Engineer: How does a nanobody grip a surface of strands and loops where greasy side chains lie among charges and polar backbone? The target is a DUF4811 domain-containing protein from Oenococcus oeni.

Target: SQTLLIADTHYHWGTELKVISSKKTIYPLVNFPGSNHILVYQNINQGKEQKQIYVYKGSTQSHKSQTTYSNGITVKLLINQSQKNASRIKSVSQYRYTNKADQILFAGIINNHQIKKNTVSFVLPRNWFVISKTN

Starting nanobody, numbered sequentially: QVQLQESGGGLVQAGGSLRLSCTYSGQGFSKYDMGWFRQAPGKERETVATISPRGDIRQYADAVKGRFTISRDNAKDTVYLEMNSLKPEDTAVYYCASIGFSDFEDLQINWGQGTQVTVSS

In silico complex, binder last:
Amino acid sequence: SQTLLIADTHYHWGTELKVISSKKTIYPLVNFPGSNHILVYQNINQGKEQKQIYVYKGSTQSHKSQTTYSNGITVKLLINQSQKNASRIKSVSQYRYTNKADQILFAGIINNHQIKKNTVSFVLPRNWFVISKTN
Amino acid sequence: QVQLQESGGGLVQAGGSLRLSCTYSGQGFSKYDMGWFRQAPGKERETVATISPRGDIRQYADAVKGRFTISRDNAKDTVYLEMNSLKPEDTAVYYCASIGFSDFEDLQINWGQGTQVTVSS
């Protein structure tokens, strides 16, 4: 069973990669000259780690801002895109066993079904600018 | 007191190139986003390009993408705009600005005095 644990944790034997994604439109916190929009980000030092906060609105009818933190996720900024609206895409990747026998064989190895990567992508049209928050 | 001084504007033929410079006097240059903006007669001021404090995020208005390059030198407190393949429609007063965004969600833009760029056919 140590051999199976090593095989799964390092090589993902008996699995295939599945990606589940969701997409939501985001709205600007404030406007920028020339009918442009802003996504705000901030680097935060917490001990030895740098973490990032991204701030935006989730709807046009709410004054309430929303925040994405980089804790335990990969954040990508895709700028200068041709789409009309800015969006936030959350993607979850995980390895899943391809058959029942492998699922039973690896049942005691919880890492085999762990989400291996959580990614949030901000897809920003050409009229969106990323501006750093000042301390 | 923060002051921004643009230089490098002038008259150039279509297809030509210019390099604008902007020196920043004051504290904290390296913590601000910097930008170049422009205003043609009878039009509103528009964003041309921005650059993040560390220079790792550079963004451009659609009309100048591929032709203009923004850069900064934090050791010299200076931001640059290299303008290539200039067109008559690029004619405008060009402004340098420092861009701040406070904890109170206030966008604060400190403007320079501007430098004229004229592109003739």
């Amino acid at each position: 069973s140590q051999t199976l644990l090593i095989a799964d944790t390092h090589y993902h034997w008996g699995t295939e990669l599945k990606v589940i994604s969701s997409k939501k439109t985001i709205y600007p916190l404030v406007n920028f000259p020339g009918s442009n929009h802003i996504l705000v980000y901030q680097n935060i030092n917490q001990g030895k780690e740098q973490k990032q906060i991204y701030v935006y609105k989730g709807s046009t009818q709410s004054h309430k801002s929303q925040t994405t933190y980089s804790n335990g996720i990969t954040v990508k900024l895709l700028i200068n895109q041709s789409q009309k609206n800015a969006s936030r895409i959350k993607s979850v990747s995980q390895y899943r066993y391809t058959n029942k026998a492998d699922q039973i064989l690896f049942a005691g190895i919880i890492n085999n079904h762990q989400i291996k990567k959580n990614t949030v992508s901000f897809v920003l049209p050409r009229n969106w600018f990323v501006i750093s928050k000042t301390n | 007191q923060v002051q921004l001084q643009e230089s490098g504007g002038g008259l150039v033929q279509a297809g030509g190139s210019l390099r604008l410079s902007c020196t920043y006097s004051g504290q904290g240059f390296s913590k601000y986003d910097m930008g170049w903006f422009r205003q043609a007669p009878g039009k509103e001021r528009e964003t041309v390009a921005t650059i993040s404090p560390r220079g790792d995020i550079r963004q451009y208005a659609d009309a100048v993408k591929g032709r203009f390059t923004i850069s900064r030198d934090n050791a010299k407190d200076t931001v640059y705009l290299e303008m290539n393949s200039l067109k008559p429609e690029d004619t405008a007063v060009y402004y340098c600005a420092s861009i701040g965004f406070s904890d109170f969600e206030d966008l604060q833009i400190n403007w320079g005095q501007g430098t004229q760029v004229t592109v003739s056919s």

Analyst: Every structure and binding outcome here is a computed prediction, with no experimental measurement behind it.

Engineer: The first trial makes the binder swaps Thr50→Arg and Ser102→Asp. Thr50 in CDR2 rests on target Phe32 and Phe129, while Ser102 in CDR3 grazes target Lys133 and Thr134. Does this damage the interface?

Analyst: Yes, predicted binding suffers badly, and no reliable pose emerges. A long, charged arginine may fit poorly against those rings, though either swap could be responsible.

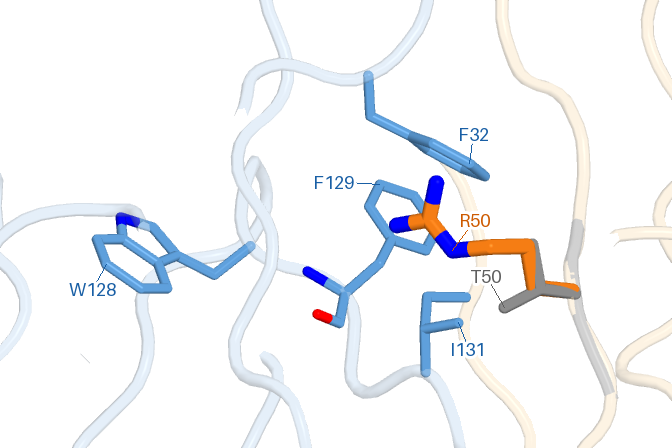
Thr50→Arg on the earlier pose near target Phe32 and Phe129, with the old side chain gray, the new orange and target residues blue. In every panel, a dashed line is a polar contact in that particular model; the discussion ignores those that don't recur across predictions.

Engineer: Are Ile57→Val and Phe101→Tyr together a gain, a loss or neutral? Ile57 touches target Tyr41 and Val130. Phe101 meets target Leu29, Val30, Val40 and Lys133, and its backbone hydrogen-bonds to target Thr134.

Analyst: A predicted loss. The pose is too uncertain for contacts to explain it.

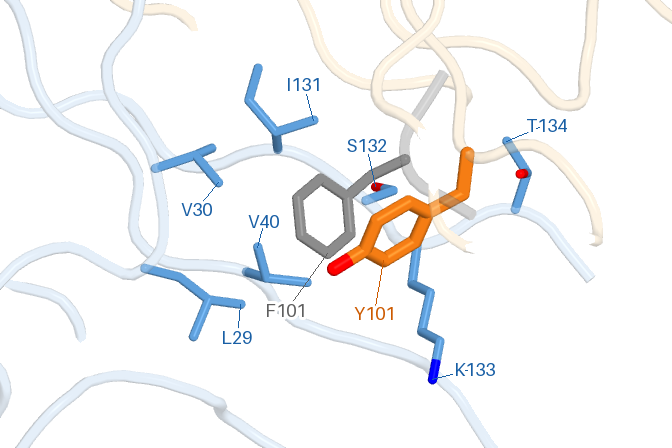
Phe101→Tyr on the earlier pose, near target Leu29, Val30, Val40 and Thr134.

Engineer: How do Arg58→Leu, Ile99→Phe and Ser102→Trp change affinity? Ile99 lies against target Phe32 and Ile131. Arg58 only brushes target Ile79, as Ser102 does target Lys133 and Thr134.

Analyst: Predicted affinity is about unchanged, so the start remains the running best. The pose shifts, putting binder Phe99 against target Phe129 and Ile131. New packing may offset the contacts lost at target Phe32.

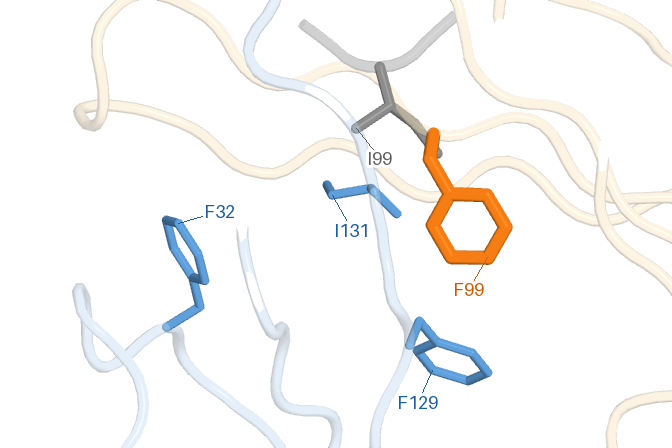
Ile99→Phe with target Phe32, Phe129 and Ile131.

Engineer: Thr50→Phe comes with Gln59→Val. Thr50 meets the two target phenylalanines, and Gln59 hydrogen-bonds to the backbone of target Trp128 and Val130. Does this variant bind less well than the running best?

Analyst: Yes, far less well in the prediction, with no dependable pose. Valine's side chain cannot make those bonds, and position 50 may lack room for either phenylalanine or arginine.

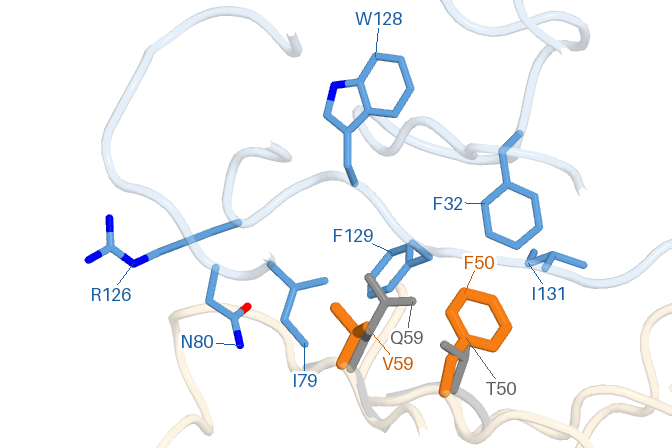
Gln59→Val and Thr50→Phe with target Phe32, Trp128 and Phe129.

Engineer: Do Lys31→Arg and Phe101→Val harm the interface? Lys31 in CDR1 skims target Thr134, and Phe101 covers target Leu29, Val30, Val40 and Lys133.

Analyst: No, predicted binding benefits, and both carry forward. Binder Val101 keeps target Val40 and the backbone bonds to Thr134, while Arg31 stays peripheral. Binder Phe104 gains packing on target Val40 and Gln42, so a smaller residue at 101 may let that ring settle in.

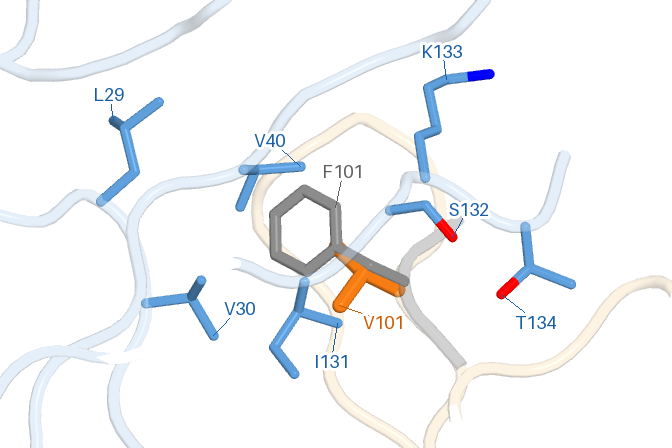
Phe101→Val with target Val40, Lys133 and Thr134.

Engineer: Label Arg31→Gln plus Phe104→Leu as gain, loss or neutral. Arg31 grazes target Ser132, Thr134 and Asn135. Phe104 in CDR3 sits against target Val40, Gln42, Val55 and Lys133.

Analyst: A computed loss. Binder Gln31 only brushes target Asn135, and Leu104 finds no stable contact. Leucine probably cannot span the surface the ring covers.

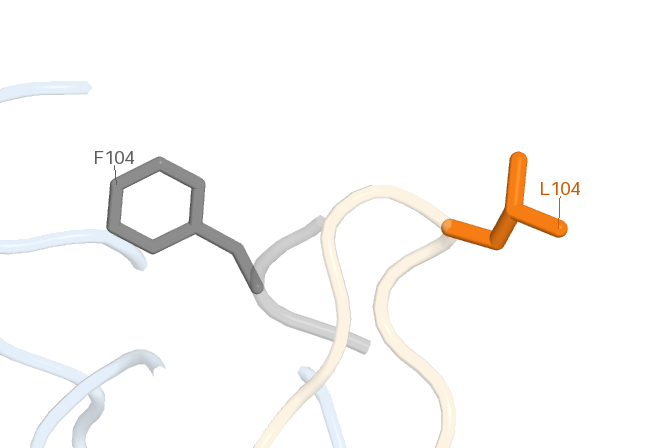
Phe104→Leu, with the old binder laid onto the new pose and no target residue near enough to draw.

Engineer: What happens to affinity with Arg31→Ala, Ser52→Gly and Phe104→Leu? Arg31 and Phe104 start from those same contacts, and Ser52 in CDR2 skims target Tyr41.

Analyst: It is predicted to fall. Neither Gly52 nor Leu104 holds a target contact. Losing the ring is again a plausible cause, but both trials also remove binder Arg31.

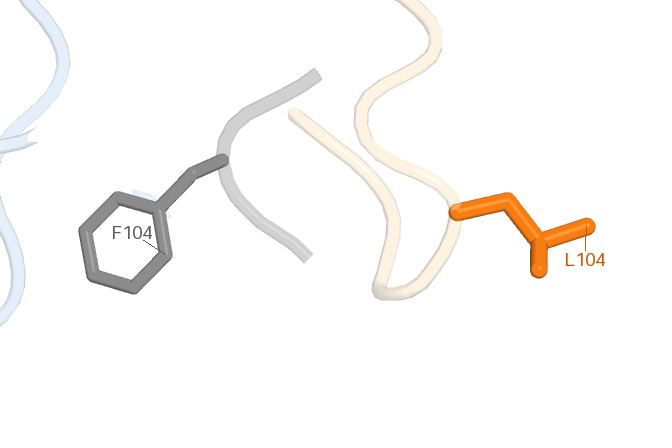
Phe104→Leu in this variant's pose, with the old binder overlaid and no target residue within drawing range.

Engineer: Take Asp33→Trp and Ser102→Pro. Asp33 in CDR1 touches target Ile131 and hydrogen-bonds to target Ser132, while Ser102 now grazes target Asn135. Is binding weaker than in the running best?

Analyst: No, it is modelled as stronger, and both swaps stay. Binder Trp33 lies on target Tyr41, Ile131 and Ser132, still hydrogen-bonding to the serine. The backbone of binder Pro102 bonds to target Lys133. The indole offers broad packing with a polar group, and proline may steady CDR3, so either could help.

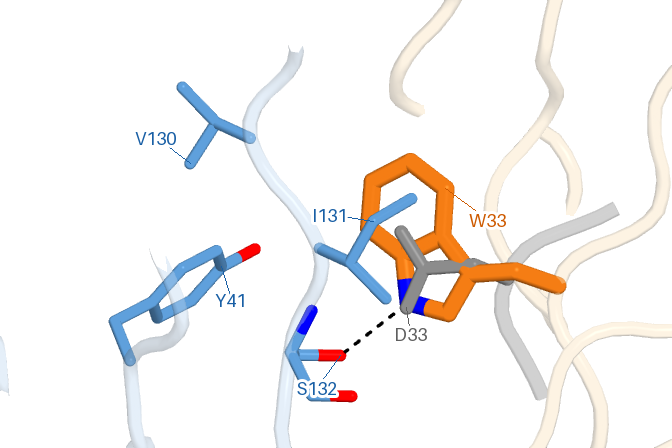
Asp33→Trp with target Tyr41, Ile131 and Ser132.

Engineer: Would Asp106→Ser and Leu107→Tyr damage the interface? In CDR3, Asp106 brushes target Val30, and Leu107 rests on target Val30 and Phe32.

Analyst: Yes, binding is expected to suffer. Binder Tyr107 adds contacts with target Asn31 and Pro33, including a hydrogen bond to the Asn31 backbone. Yet binder Arg31, Arg45 and Glu105 lose contacts, suggesting that accommodating the ring has costs elsewhere.

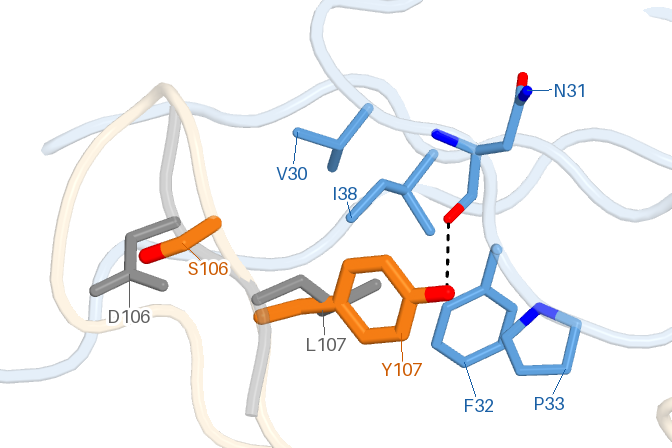
Leu107→Tyr and Asp106→Ser with target Val30, Asn31, Phe32 and Pro33.

Engineer: Gain, loss or neutral for Tyr32→Leu with Val101→Ser? Binder Tyr32 in CDR1 leans on target Thr134, and Val101's side chain meets target Val40 and Lys133.

Analyst: A predicted loss. Binder Ser101 keeps the backbone bonds to target Thr134, but both positions lose their packing. Those bonds apparently work best with nonpolar contact around them.

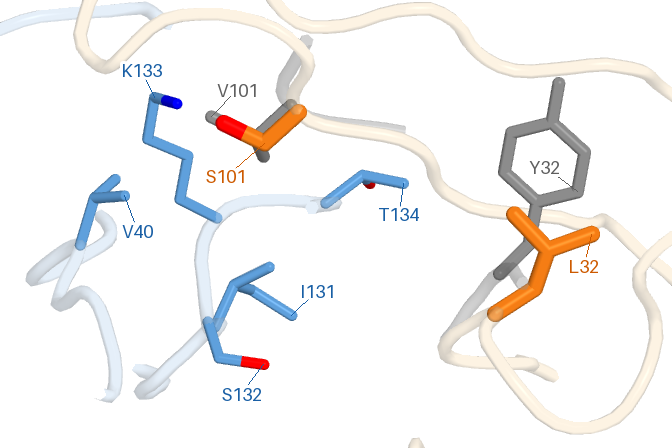
Val101→Ser and Tyr32→Leu with target Val40, Lys133 and Thr134.

Engineer: How does affinity respond to Gly100→Leu, Pro102→Asn and Leu107→Trp? Gly100 skims target Thr134, Pro102 bonds to target Lys133, and Leu107 touches target Val30 and Phe32.

Analyst: Computed affinity drops sharply. Binder Leu100 gains packing on target Thr134, but Asn102 lacks the backbone bond, Trp107 loses target Phe32, and Val101 loses target Val40. Added bulk and the missing proline may together distort CDR3.

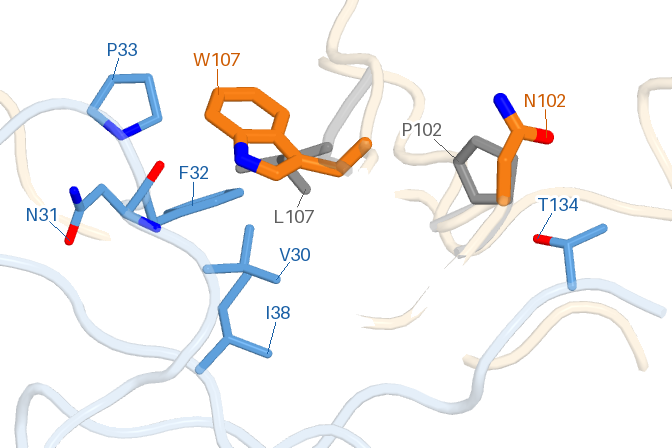
Leu107→Trp and Pro102→Asn with target Val30, Phe32 and Thr134.

Engineer: Consider Gly28→Ser, Arg58→Pro and Ile109→Leu. Gly28 in CDR1 and Arg58 in CDR2 have no consistent contacts, while Ile109 in CDR3 meets target Phe32 and Pro33. Does this bind less well than the running best?

Analyst: No, it is predicted to bind better, and all three carry forward. Leu109 keeps the same partners, and Ser28 and Pro58 remain out of steady contact. Binder Thr47 and Thr50 pick up target Phe32, and Leu107 reaches target Ile38. The patch may seat more snugly, though no single swap can take credit.

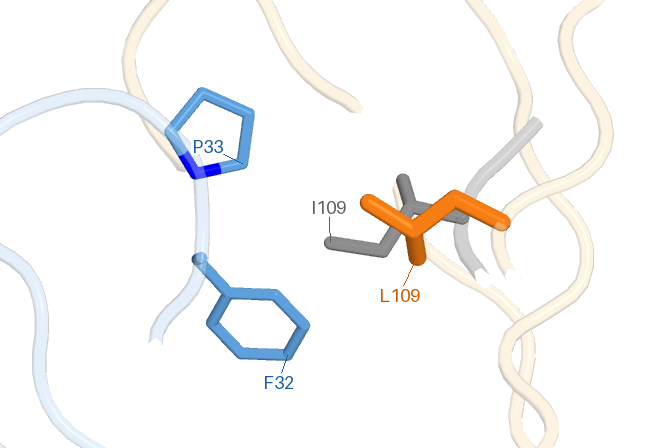
Ile109→Leu with target Phe32 and Pro33.

Engineer: Do Phe104→Leu and Leu107→Ile hurt the interface? Phe104 now spans target Val40, Tyr41, Gln42, Val55 and Lys133, and Leu107 covers target Val30, Phe32 and Ile38.

Analyst: Yes, modelled binding suffers. Binder Leu104 retains only target Val55 and Lys133, and Ile107 loses target Ile38. Both remain hydrophobic, so shape probably matters here.

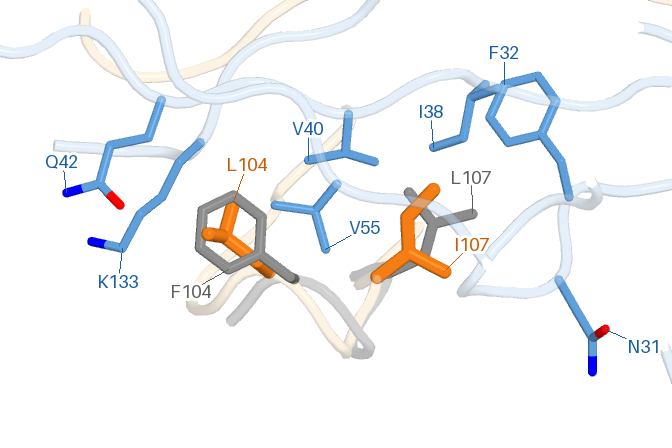
Phe104→Leu and Leu107→Ile with target Phe32, Ile38, Val40 and Val55.

Engineer: How would you label Trp33→Asp, Val101→Phe and Leu109→Val: gain, loss or neutral? Trp33 contacts target Ile131 and Ser132, Val101 target Val40 and Lys133, and Leu109 target Phe32 and Pro33.

Analyst: A large predicted loss. Binder Asp33 and Phe101 still make hydrogen bonds, but Val109 scarcely reaches target Phe32, which binder Thr47 and Thr50 also lose. Valine may be too short there, compounding the two reversions.

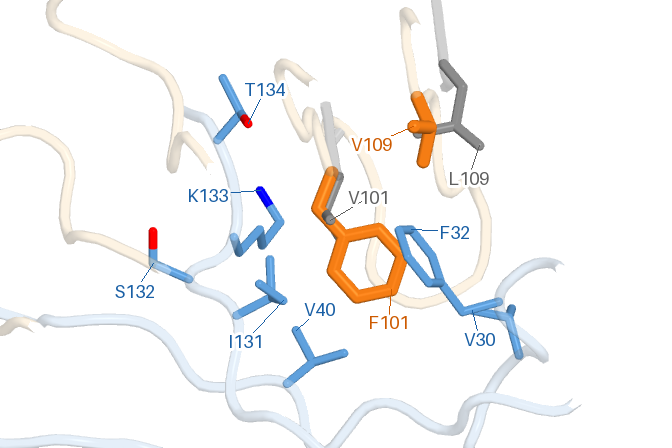
Val101→Phe and Leu109→Val with target Val30, Phe32, Val40 and Lys133.

Engineer: How do Trp33→Asp and Asp106→Asn alter affinity? Trp33 lies on target Ile131 and Ser132, and Asp106 grazes target Val30.

Analyst: They are expected to lower it. Binder Asn106 stays marginal, while Asp33 hydrogen-bonds to target Ser132 without packing against it. Binder Glu105, Leu107 and Leu109 also lose contacts, so tryptophan's bulk may help seat the wider interface.

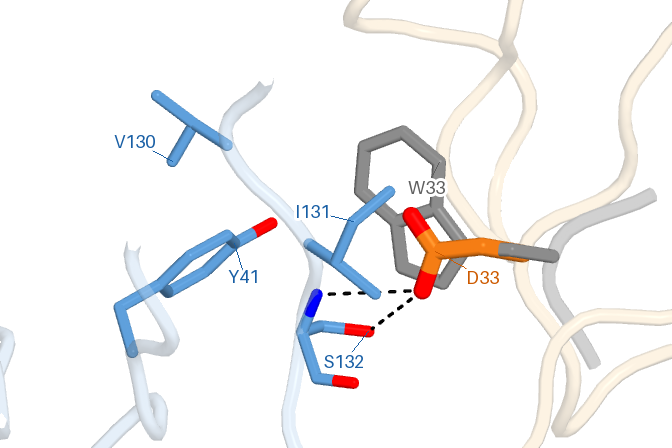
Trp33→Asp with target Tyr41, Val130, Ile131 and Ser132.

Engineer: Which design is best overall?

Analyst: The one carrying Gly28→Ser, Lys31→Arg, Asp33→Trp, Arg58→Pro, Phe101→Val, Ser102→Pro and Ile109→Leu. It is predicted to bind far better than the start, with a confidently modelled interface.

Final sequence: QVQLQESGGGLVQAGGSLRLSCTYSGQSFSRYWMGWFRQAPGKERETVATISPRGDIPQYADAVKGRFTISRDNAKDTVYLEMNSLKPEDTAVYYCASIGVPDFEDLQLNWGQGTQVTVSS

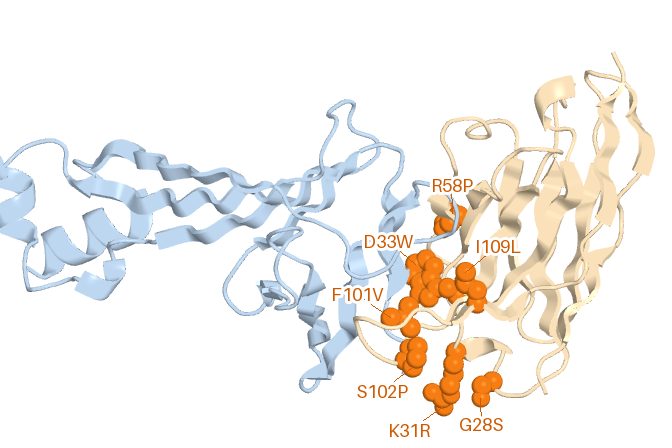
The final complex, with the target pale blue, the binder pale orange and side chains that differ from the start as orange spheres.

Engineer: What does this target want from a binder?

Analyst: The predictions favor well-fitted hydrophobic side chains beside hydrogen bonds to the target's backbone. Target Phe32 is surrounded by binder Phe37, Thr47, Thr50, Ile99 and leucines at 107 and 109. Around target Val40, the favored pairing is a compact valine at binder 101 and an aromatic ring at 104.

Along the target's last strand and tail, binder Gln59 bonds to Val130, Trp33 to Ser132, and the backbones of Pro102 and Val101 to Lys133 and Thr134. Binder Tyr32 covers that threonine, and Asp62 forms a salt bridge with target Arg126.

The predictions argue against bulk at binder 50, leucine at 104, large rings at 107, a shorter chain at 109, serine or an aromatic at 101, and aspartate at 33. Since every trial combines swaps, each of these preferences remains an inference.